Student: Which surface does the binder cover on this putative acyl carrier protein from Terriglobia?

Tutor: A mostly helical face, where hydrophobic side chains lie among acidic ones, along with adjoining loops, one of which carries a tryptophan.

Student: The target is: MNTVNQEHILTDVLNLLKDLSRDWEYSGEITPDTLIFADLGFESIDAVILASFVQKHYGRPFPFPQLLAEIGQRDTKDLRISELVGFIHQHLNGAAAAGAHS

The starting antibody Fv is: VH: EVKLLESGGGLVKPGGSLKLSCTASGIAFSRSSMSWVRQIPEKRLEWVASINRKGKIKYPDSVAGRFTISRDNVRNILYLQMSSLRSEDTALYYCARGRYFHYWGQGTLVTVSS VL: DIVMTQAAFSNPVTLGTSASISCRSTKSIVTKNGMTNLYWYLQKPGQSPQLLIYQLKYRFSGVPNRFSSSGSGTDFTLRISRVEAEDVGVYYCAQSVNGLRTFGGGTKLEIK

Predicted starting complex, target first:
């Protein structure tokens, strides 16, 4: 079973988010605790890019619409980078577990 | 339904000043970056100022030191204070919302003429 | 500064056929992650500009899939399949490397 660990996923996500953030010269450190919407100023239009990158990079679909719906029900309607990494990791590992049916 | 509405344009002499406003509907104003883009009649678009949600500001060299962008997140108003105006500043001035300029107002005309 | 260059007019097209609009940058606008800071806007007669495409290939909400965009680091093409009368207007490309936006001069779509 070829699992991708969270450290590798974190590196990939941080690099993408840094590239997107540089249009605004974001000067703060980007860490696993950084909030995607409040700290980086991302909007839902950026989620399309993020979803496309993740799905192309890992070669499979991810339920990003369901993630956005879950975020909308939170007290703080935001997402930490660490939570995004966990979401990706869970669906890579969950799909690997489901692949036992093949 | 009008989402972005620019105002404050008009005729001004070279060396003069004007302050443009852009009123925005909706609470999402405070969560978006905002920009001013101008269009010389029948010609190109030129970006002139941006301000993000946190008040970080960026200008091209063509207007740096002469134009000041600001925002009032309580009243949902974007401003452009223009000073030391030149004839080449004559243009239709749009406000634009979002980092990709995904929403635009209808523009306000600034004419700089002696 | 990165200069974006477009021809002032497209080749005239017949309604229902394809059109292509070219844009060239003086420097690469591709990030290290392969993202391309290219945007397309349409300004219809008497209207404000509207976003069509962002980050090279992503269609903005409400933009028909007959609009597509492709390119390499300095050469870009907007393609419109099945051109309709409502597609008439001026098409602008733009770049946003380091938050410094520059626009092309615009290409007017002509219909025979």
């Amino acid at each position: 079973m070829n699992t991708v660990n969270q450290e590798h996923i974190l590196t990939d996500v941080l690099n993408l988010l840094k590239d997107l953030s540089r249009d605004w010269e974001y000067s703060g450190e980007i860490t696993p605790d950084t909030l995607i919407f409040a700290d980086l100023g991302f909007e839902s239009i950026d989620a399309v890019i993020l979803a496309s990158f993740v799905q192309k990079h890992y070669g499979r679909p991810f339920p990003f619409p369901q993630l956005l719906a879950e975020i909308g029900q939170r007290d703080t309607k935001d997402l930490r980078i660490s939570e995004l990494v966990g979401f990706i990791h869970q669906h890579l590992n969950g799909a690997a577990a489901a692949g036992a049916h093949s | 339904e009008v989402k972005l509405l620019e105002s404050g344009g008009g005729l001004v002499k070279p060396g003069g000043s004007l302050k443009l406003s852009c009123t925005a509907s909706g609470i999402a104003f405070s969560r978006s970056s905002m920009s001013w883009v101008r269009q010389i009649p029948e010609k190109r678009l030129e970006w002139v100022a941006s301000i993000n949600r946190k008040g970080k500001i960026k200008y091209p060299d063509s207007v740096a030191g002469r134009f000041t962008i600001s925002r009032d997140n309580v009243r949902n108003i974007l401003y452009l204070q223009m000073s030391s105006l030149r004839s080449e500043d004559t243009a239709l001035y749009y406000c634009a919302r979002g980092r990709y300029f995904h929403y635009w107002g209808q523009g306000t005309l600034v004419t700089v003429s002696s | 500064d990165i200069v974006m260059t477009q021809a002032a007019f497209s080749n005239p097209v017949t309604l229902g056929t394809s059109a292509s609009i070219s844009c060239r940058s003086t420097k690469s606008i591709v990030t290290k992650n392969g993202m391309t800071n290219l945007y397309w806007y349409l300004q219809k007669p008497g209207q404000s500009p509207q976003l069509l495409i962002y980050q090279l290939k992503y269609r903005f909400s409400g933009v028909p899939n007959r609009f597509s965009s492709s390119g390499s680091g300095t050469d870009f093409t907007l393609r419109i399949s099945r051109v309709e009368a409502e597609d008439v207007g001026v098409y602008y490309c733009a770049q946003s490397v380091n938050g410094l936006r520059t626009f092309g001069g615009g290409t007017k779509l002509e219909i025979k």

Tutor: H: and L: mark its heavy and light chains, each numbered sequentially, and unprefixed residues belong to the target. Every structure and every verdict on binding here is computed, not measured. Each step is compared with the incumbent, the best design so far.

Student: The first change is H:K56R, at a CDR-H2 lysine that grazes W24 and S27. What happens?

Tutor: Computed binding holds level, so the lysine stays. Arginine keeps the charge and only brushes S27.

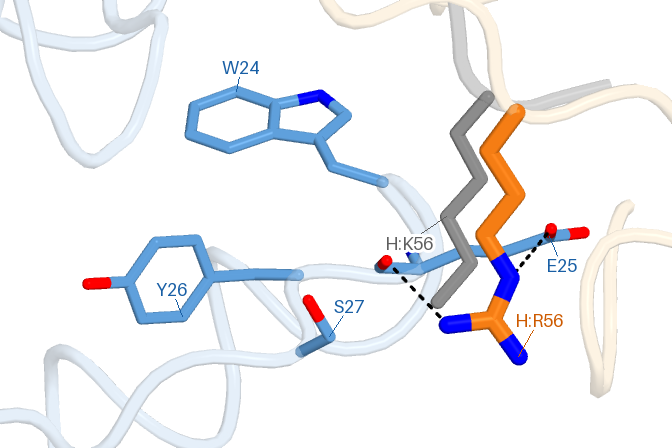
H:K56R near W24 and S27, with the old side chain gray, the new one orange and target residues blue. The close-ups each come from a single predicted structure, whose polar contacts are dashed; a bond that most other predictions lack is treated as absent in the text.

Student: And H:R99W+H:Y100H+L:Y39S? In CDR-H3, H:R99 pairs with D46 and hydrogen-bonds to the backbone of L20, L40 and G41. H:Y100 lies against I45 and bonds to D46, while L:Y39 has no lasting contact.

Tutor: Computed binding goes down sharply, and the variant cannot be placed reliably. Losing arginine's charge and hydrogen bonds beside D46 is a plausible cause, but the changes aren't separated.

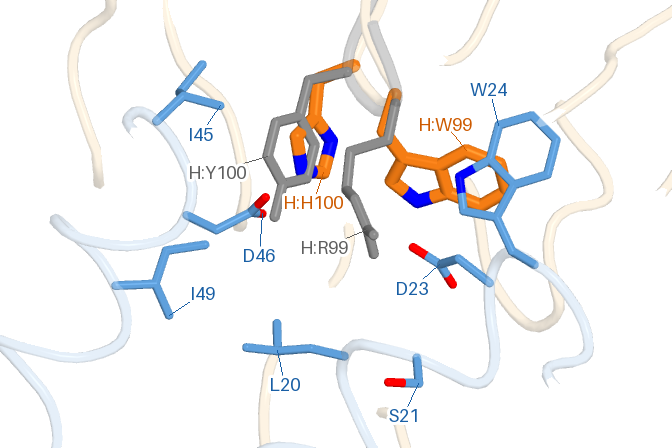
H:R99W+H:Y100H laid onto the earlier pose, near L20, I45 and D46.

Student: What about L:G99K, at a CDR-L3 glycine just within reach of R22?

Tutor: It ranks about the same and is not kept. The lysine finds no regular partner.

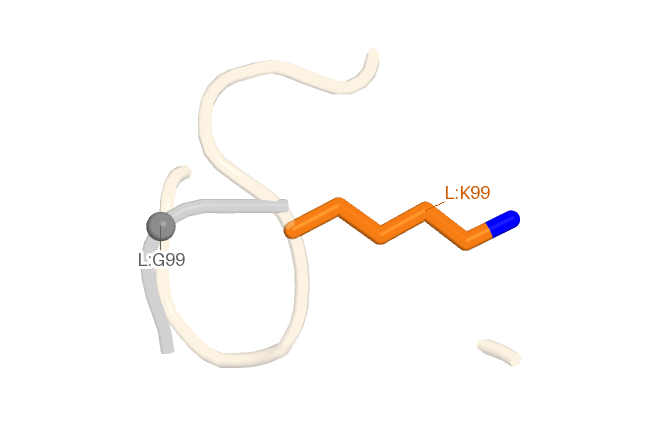
L:G99K, with the old binder laid onto the new pose and no target residue close enough to draw.

Student: In CDR-L1, L:N33 hydrogen-bonds to D19 and L:N37 makes no consistent contact. How does L:N33T+L:N37W fare?

Tutor: It is a better predicted binder and becomes the incumbent. Threonine keeps the D19 bond and reaches N15, tryptophan rests against L20 and R22, and the L:V97 backbone bonds to R22. Covering more surface while keeping the polar contact probably helps, though neither change is tested alone.

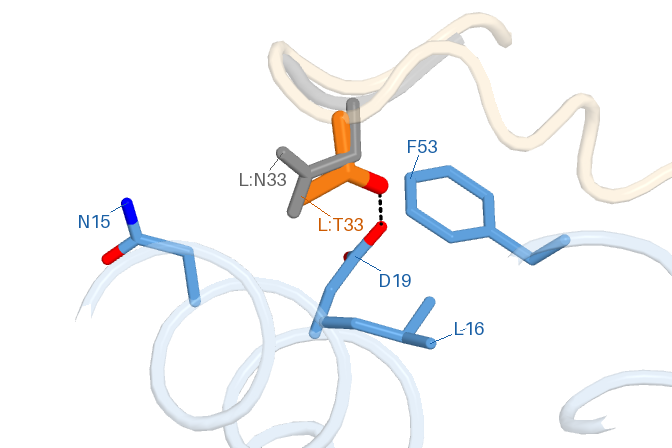
L:N33T beside N15, L16 and D19.

Student: Next is H:I51P+L:T33I+L:Y58M. H:I51 skims W24, L:T33 bonds to D19, and L:Y58, in CDR-L2, covers V48 and I49 and bonds to S52.

Tutor: This is expected to be a much weaker binder, so it is dropped. Isoleucine touches L16 and D19 but cannot hydrogen-bond, methionine only grazes V48 and S52, and H:K56 loses contacts with D23 and W24. Proline, near E25, may distort CDR-H2, but the blame can't be assigned.

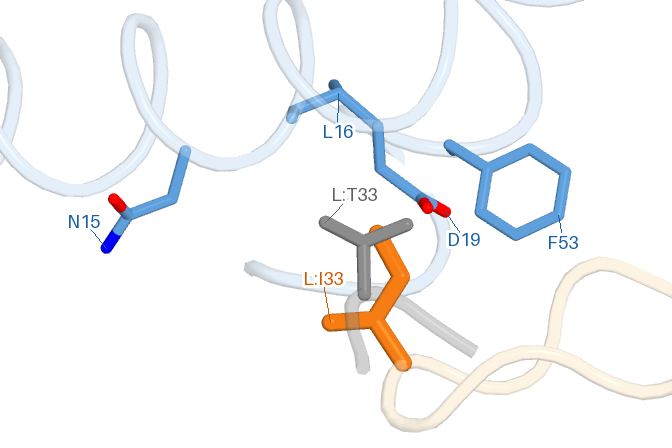
L:T33I beside L16 and D19.

Student: And L:Y58M alone, replacing that tyrosine over V48, I49 and S52?

Tutor: Computed binding goes up, making this the incumbent. Methionine settles against I49 and S52, and H:Y100 now reaches I49. The tyrosine's hydrogen bond seems dispensable on this largely hydrophobic patch. The previous drop therefore probably involved the other changes.

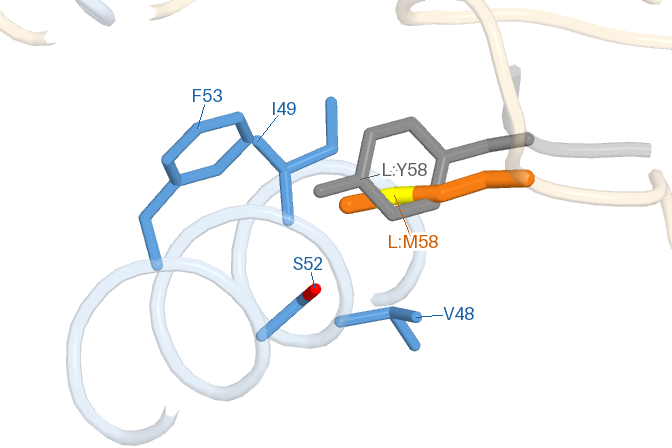
L:Y58M against I49 and S52.

Student: What of H:R53T+H:K56R+L:R101W? H:R53 meets G41 and the D39 backbone, H:K56 pairs with D23 and touches W24, and L:R101 has no stable contact.

Tutor: The ranking hardly moves, and the incumbent stands. Threonine skims G41, arginine stays on W24, and tryptophan finds no partner. New bonds, such as H:S33 to E43, may offset those lost.

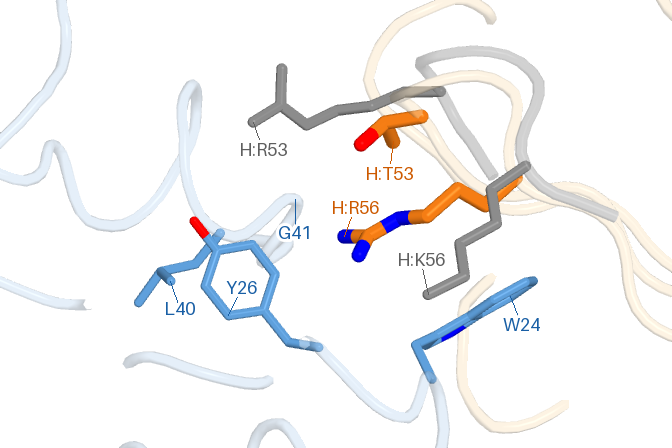
H:K56R+H:R53T near W24 and G41, with the old binder laid onto the new pose.

Student: H:R53N+L:M58F replaces that same arginine by D39 and G41, plus the methionine on I49 and S52. Does it matter?

Tutor: Predicted binding is essentially unchanged, so neither is kept. Asparagine bonds to the A38 backbone, and phenylalanine spreads over V48, I49, S52 and F53. Broader contact brings no net gain here.

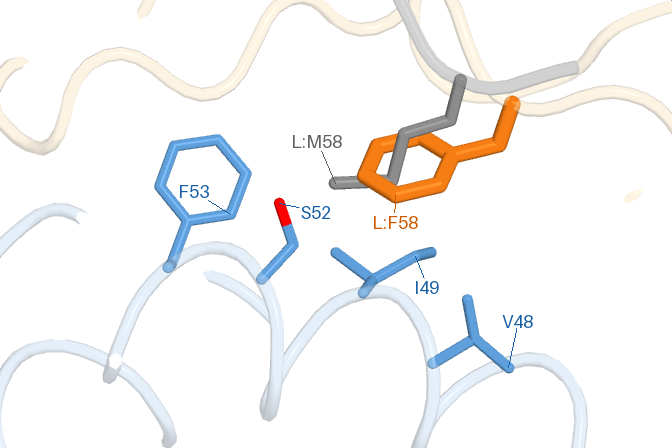
L:M58F over V48, I49, S52 and F53.

Student: Then H:Y100H+H:H102E+L:N98E. H:Y100 covers I45 and I49 and bonds to D46, H:H102 leans on I45, and L:N98 brushes R22.

Tutor: The trio ranks higher and takes over as incumbent. Histidine keeps I45 and the D46 bond, and L:L100 gains contact with W24. L:E98 has no regular partner, while H:E102 touches I45 but sits near the like-charged E43. These contacts don't explain the gain.

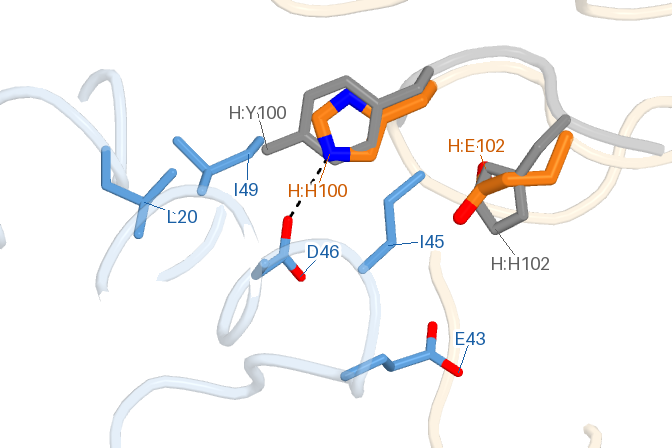
H:Y100H+H:H102E near E43, I45 and D46.

Student: How about H:S33A+H:K58L+L:V97L? H:S33 hydrogen-bonds to W24 and E25, H:K58 lies against W24, and the L:V97 backbone bonds to R22.

Tutor: Together they are predicted to impair binding, and are set aside. H:L58 still meets W24, but alanine only grazes it and L:L97 loses R22. The missing hydrogen bonds around this target loop are a likely cost.

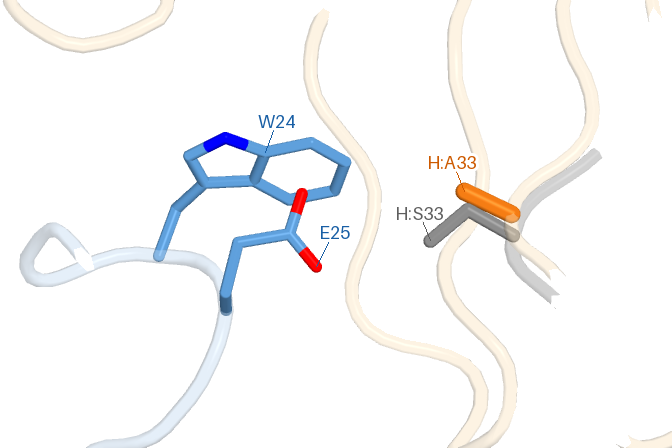
H:S33A beside W24 and E25.

Student: And H:N52F+H:I57L? H:N52 rests on W24 and bonds to its backbone, whereas H:I57 hardly reaches it.

Tutor: That gives a poorer predicted binder, which is not kept. Phenylalanine contacts D23 and W24 without the backbone bond, leucine loses touch, and H:S33 loses its bonds to W24 and E25. A bulky ring may disrupt this polar network.

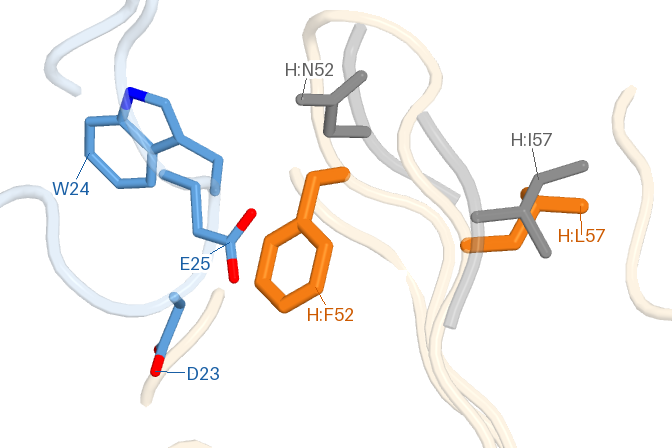
H:N52F+H:I57L near D23, W24 and E25.

Student: What does H:R31D+H:K56R do? H:R31 bonds to the F42 backbone, and H:K56 engages D23 and W24.

Tutor: Computed binding stays about where it was, as does the incumbent. Aspartate just brushes E43. Arginine gives up D23 but runs along W24, E25 and Y26 and bonds to S27, apparently an even trade overall.

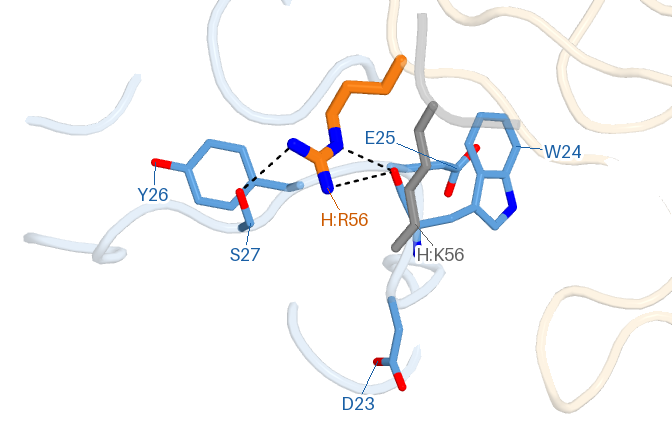
H:K56R alongside D23, W24, E25, Y26 and S27.

Student: Now H:E102D+L:W37Y. H:E102 sits on I45 near E43, and L:W37 covers L20 and R22 and bonds to D19.

Tutor: The pair ranks lower and is discarded. Aspartate has the same neighbors as glutamate. Tyrosine keeps D19 and R22 but loses L20, which suggests that the larger ring's hydrophobic reach matters, though that change isn't isolated.

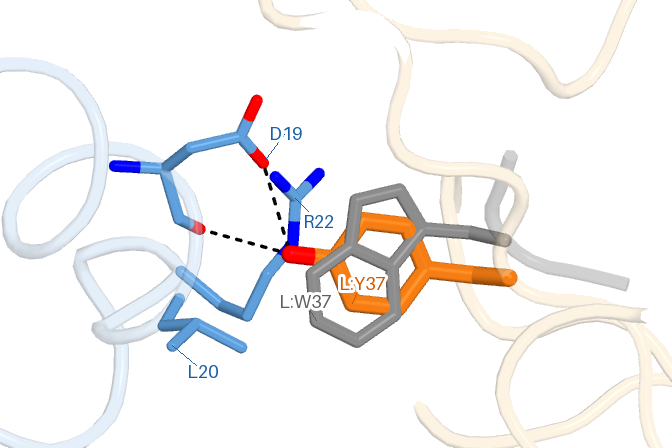
L:W37Y near D19, L20 and R22.

Student: What about H:N52D alone, at the asparagine holding W24 and its backbone?

Tutor: Computed binding goes down, so asparagine stays. Aspartate makes no lasting contact, and the neighboring bonds to E25 and the D23 backbone from H:S33 and H:K56 disappear. Like phenylalanine, it lacks asparagine's side-chain hydrogen-bond donor, and its charge may also be unwelcome by this acidic loop.

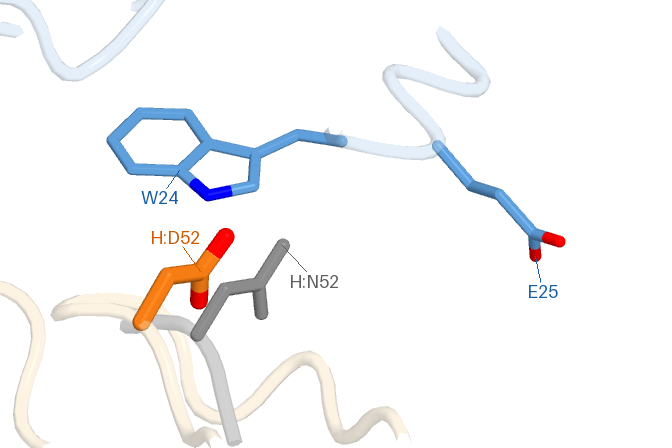
H:N52D near W24 and E25.

Student: And L:S96G+L:R101W, in CDR-L3? The serine skims R22, and the arginine has no stable contact.

Tutor: The predicted strength is much the same, and the incumbent remains. Neither new residue engages the target. The H:R99 salt bridge to D46 disappears while CDR-L1 gains backbone bonds to D19, perhaps balancing out.

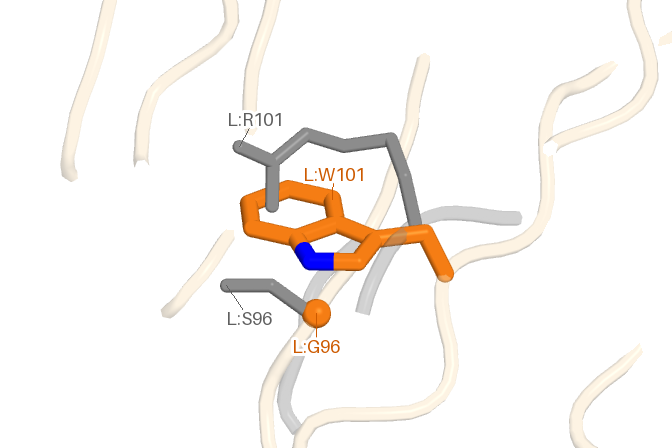
L:S96G+L:R101W, with no target residue close enough to draw.

Student: Which design comes out best?

Tutor: The one carrying L:N33T+L:N37W, L:Y58M and H:Y100H+H:H102E+L:N98E. It is expected to be a far stronger binder than the start, with a confidently modelled interface.

Its sequence is: VH: EVKLLESGGGLVKPGGSLKLSCTASGIAFSRSSMSWVRQIPEKRLEWVASINRKGKIKYPDSVAGRFTISRDNVRNILYLQMSSLRSEDTALYYCARGRHFEYWGQGTLVTVSS VL: DIVMTQAAFSNPVTLGTSASISCRSTKSIVTKTGMTWLYWYLQKPGQSPQLLIYQLKMRFSGVPNRFSSSGSGTDFTLRISRVEAEDVGVYYCAQSVEGLRTFGGGTKLEIK

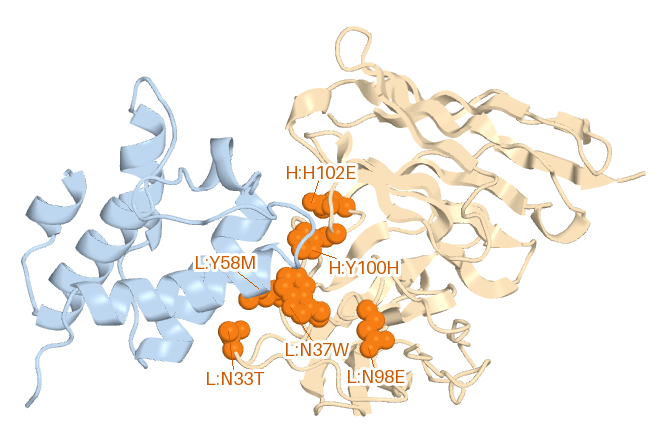
The final complex, with the target pale blue, the binder pale orange and side chains that differ from the start as orange spheres.

Student: So what does this target want?

Tutor: The predictions favor hydrogen-bond donors facing its acids and backbone, with hydrophobic cover alongside. In CDR-H3, that means arginine at H:99, reaching E25 and D46, and histidine or tyrosine at H:100, over I45 and bonded to D46. Around W24, they favor small polar side chains, H:S33 and H:N52.

On the light chain, they favor L:T33 bonding to D19, the large ring of L:W37 over L20 and R22, and a nonpolar residue such as methionine at L:58, by I49 and F53. H:31, H:53, H:56 and the CDR-L3 positions L:96, L:99 and L:101 appear tolerant.

Avoid aspartate at H:52. The predictions also argue against a bulky ring there or at H:99, proline at H:51, and removing the hydroxyl at position 33 of either chain, although those warnings come only from combined changes.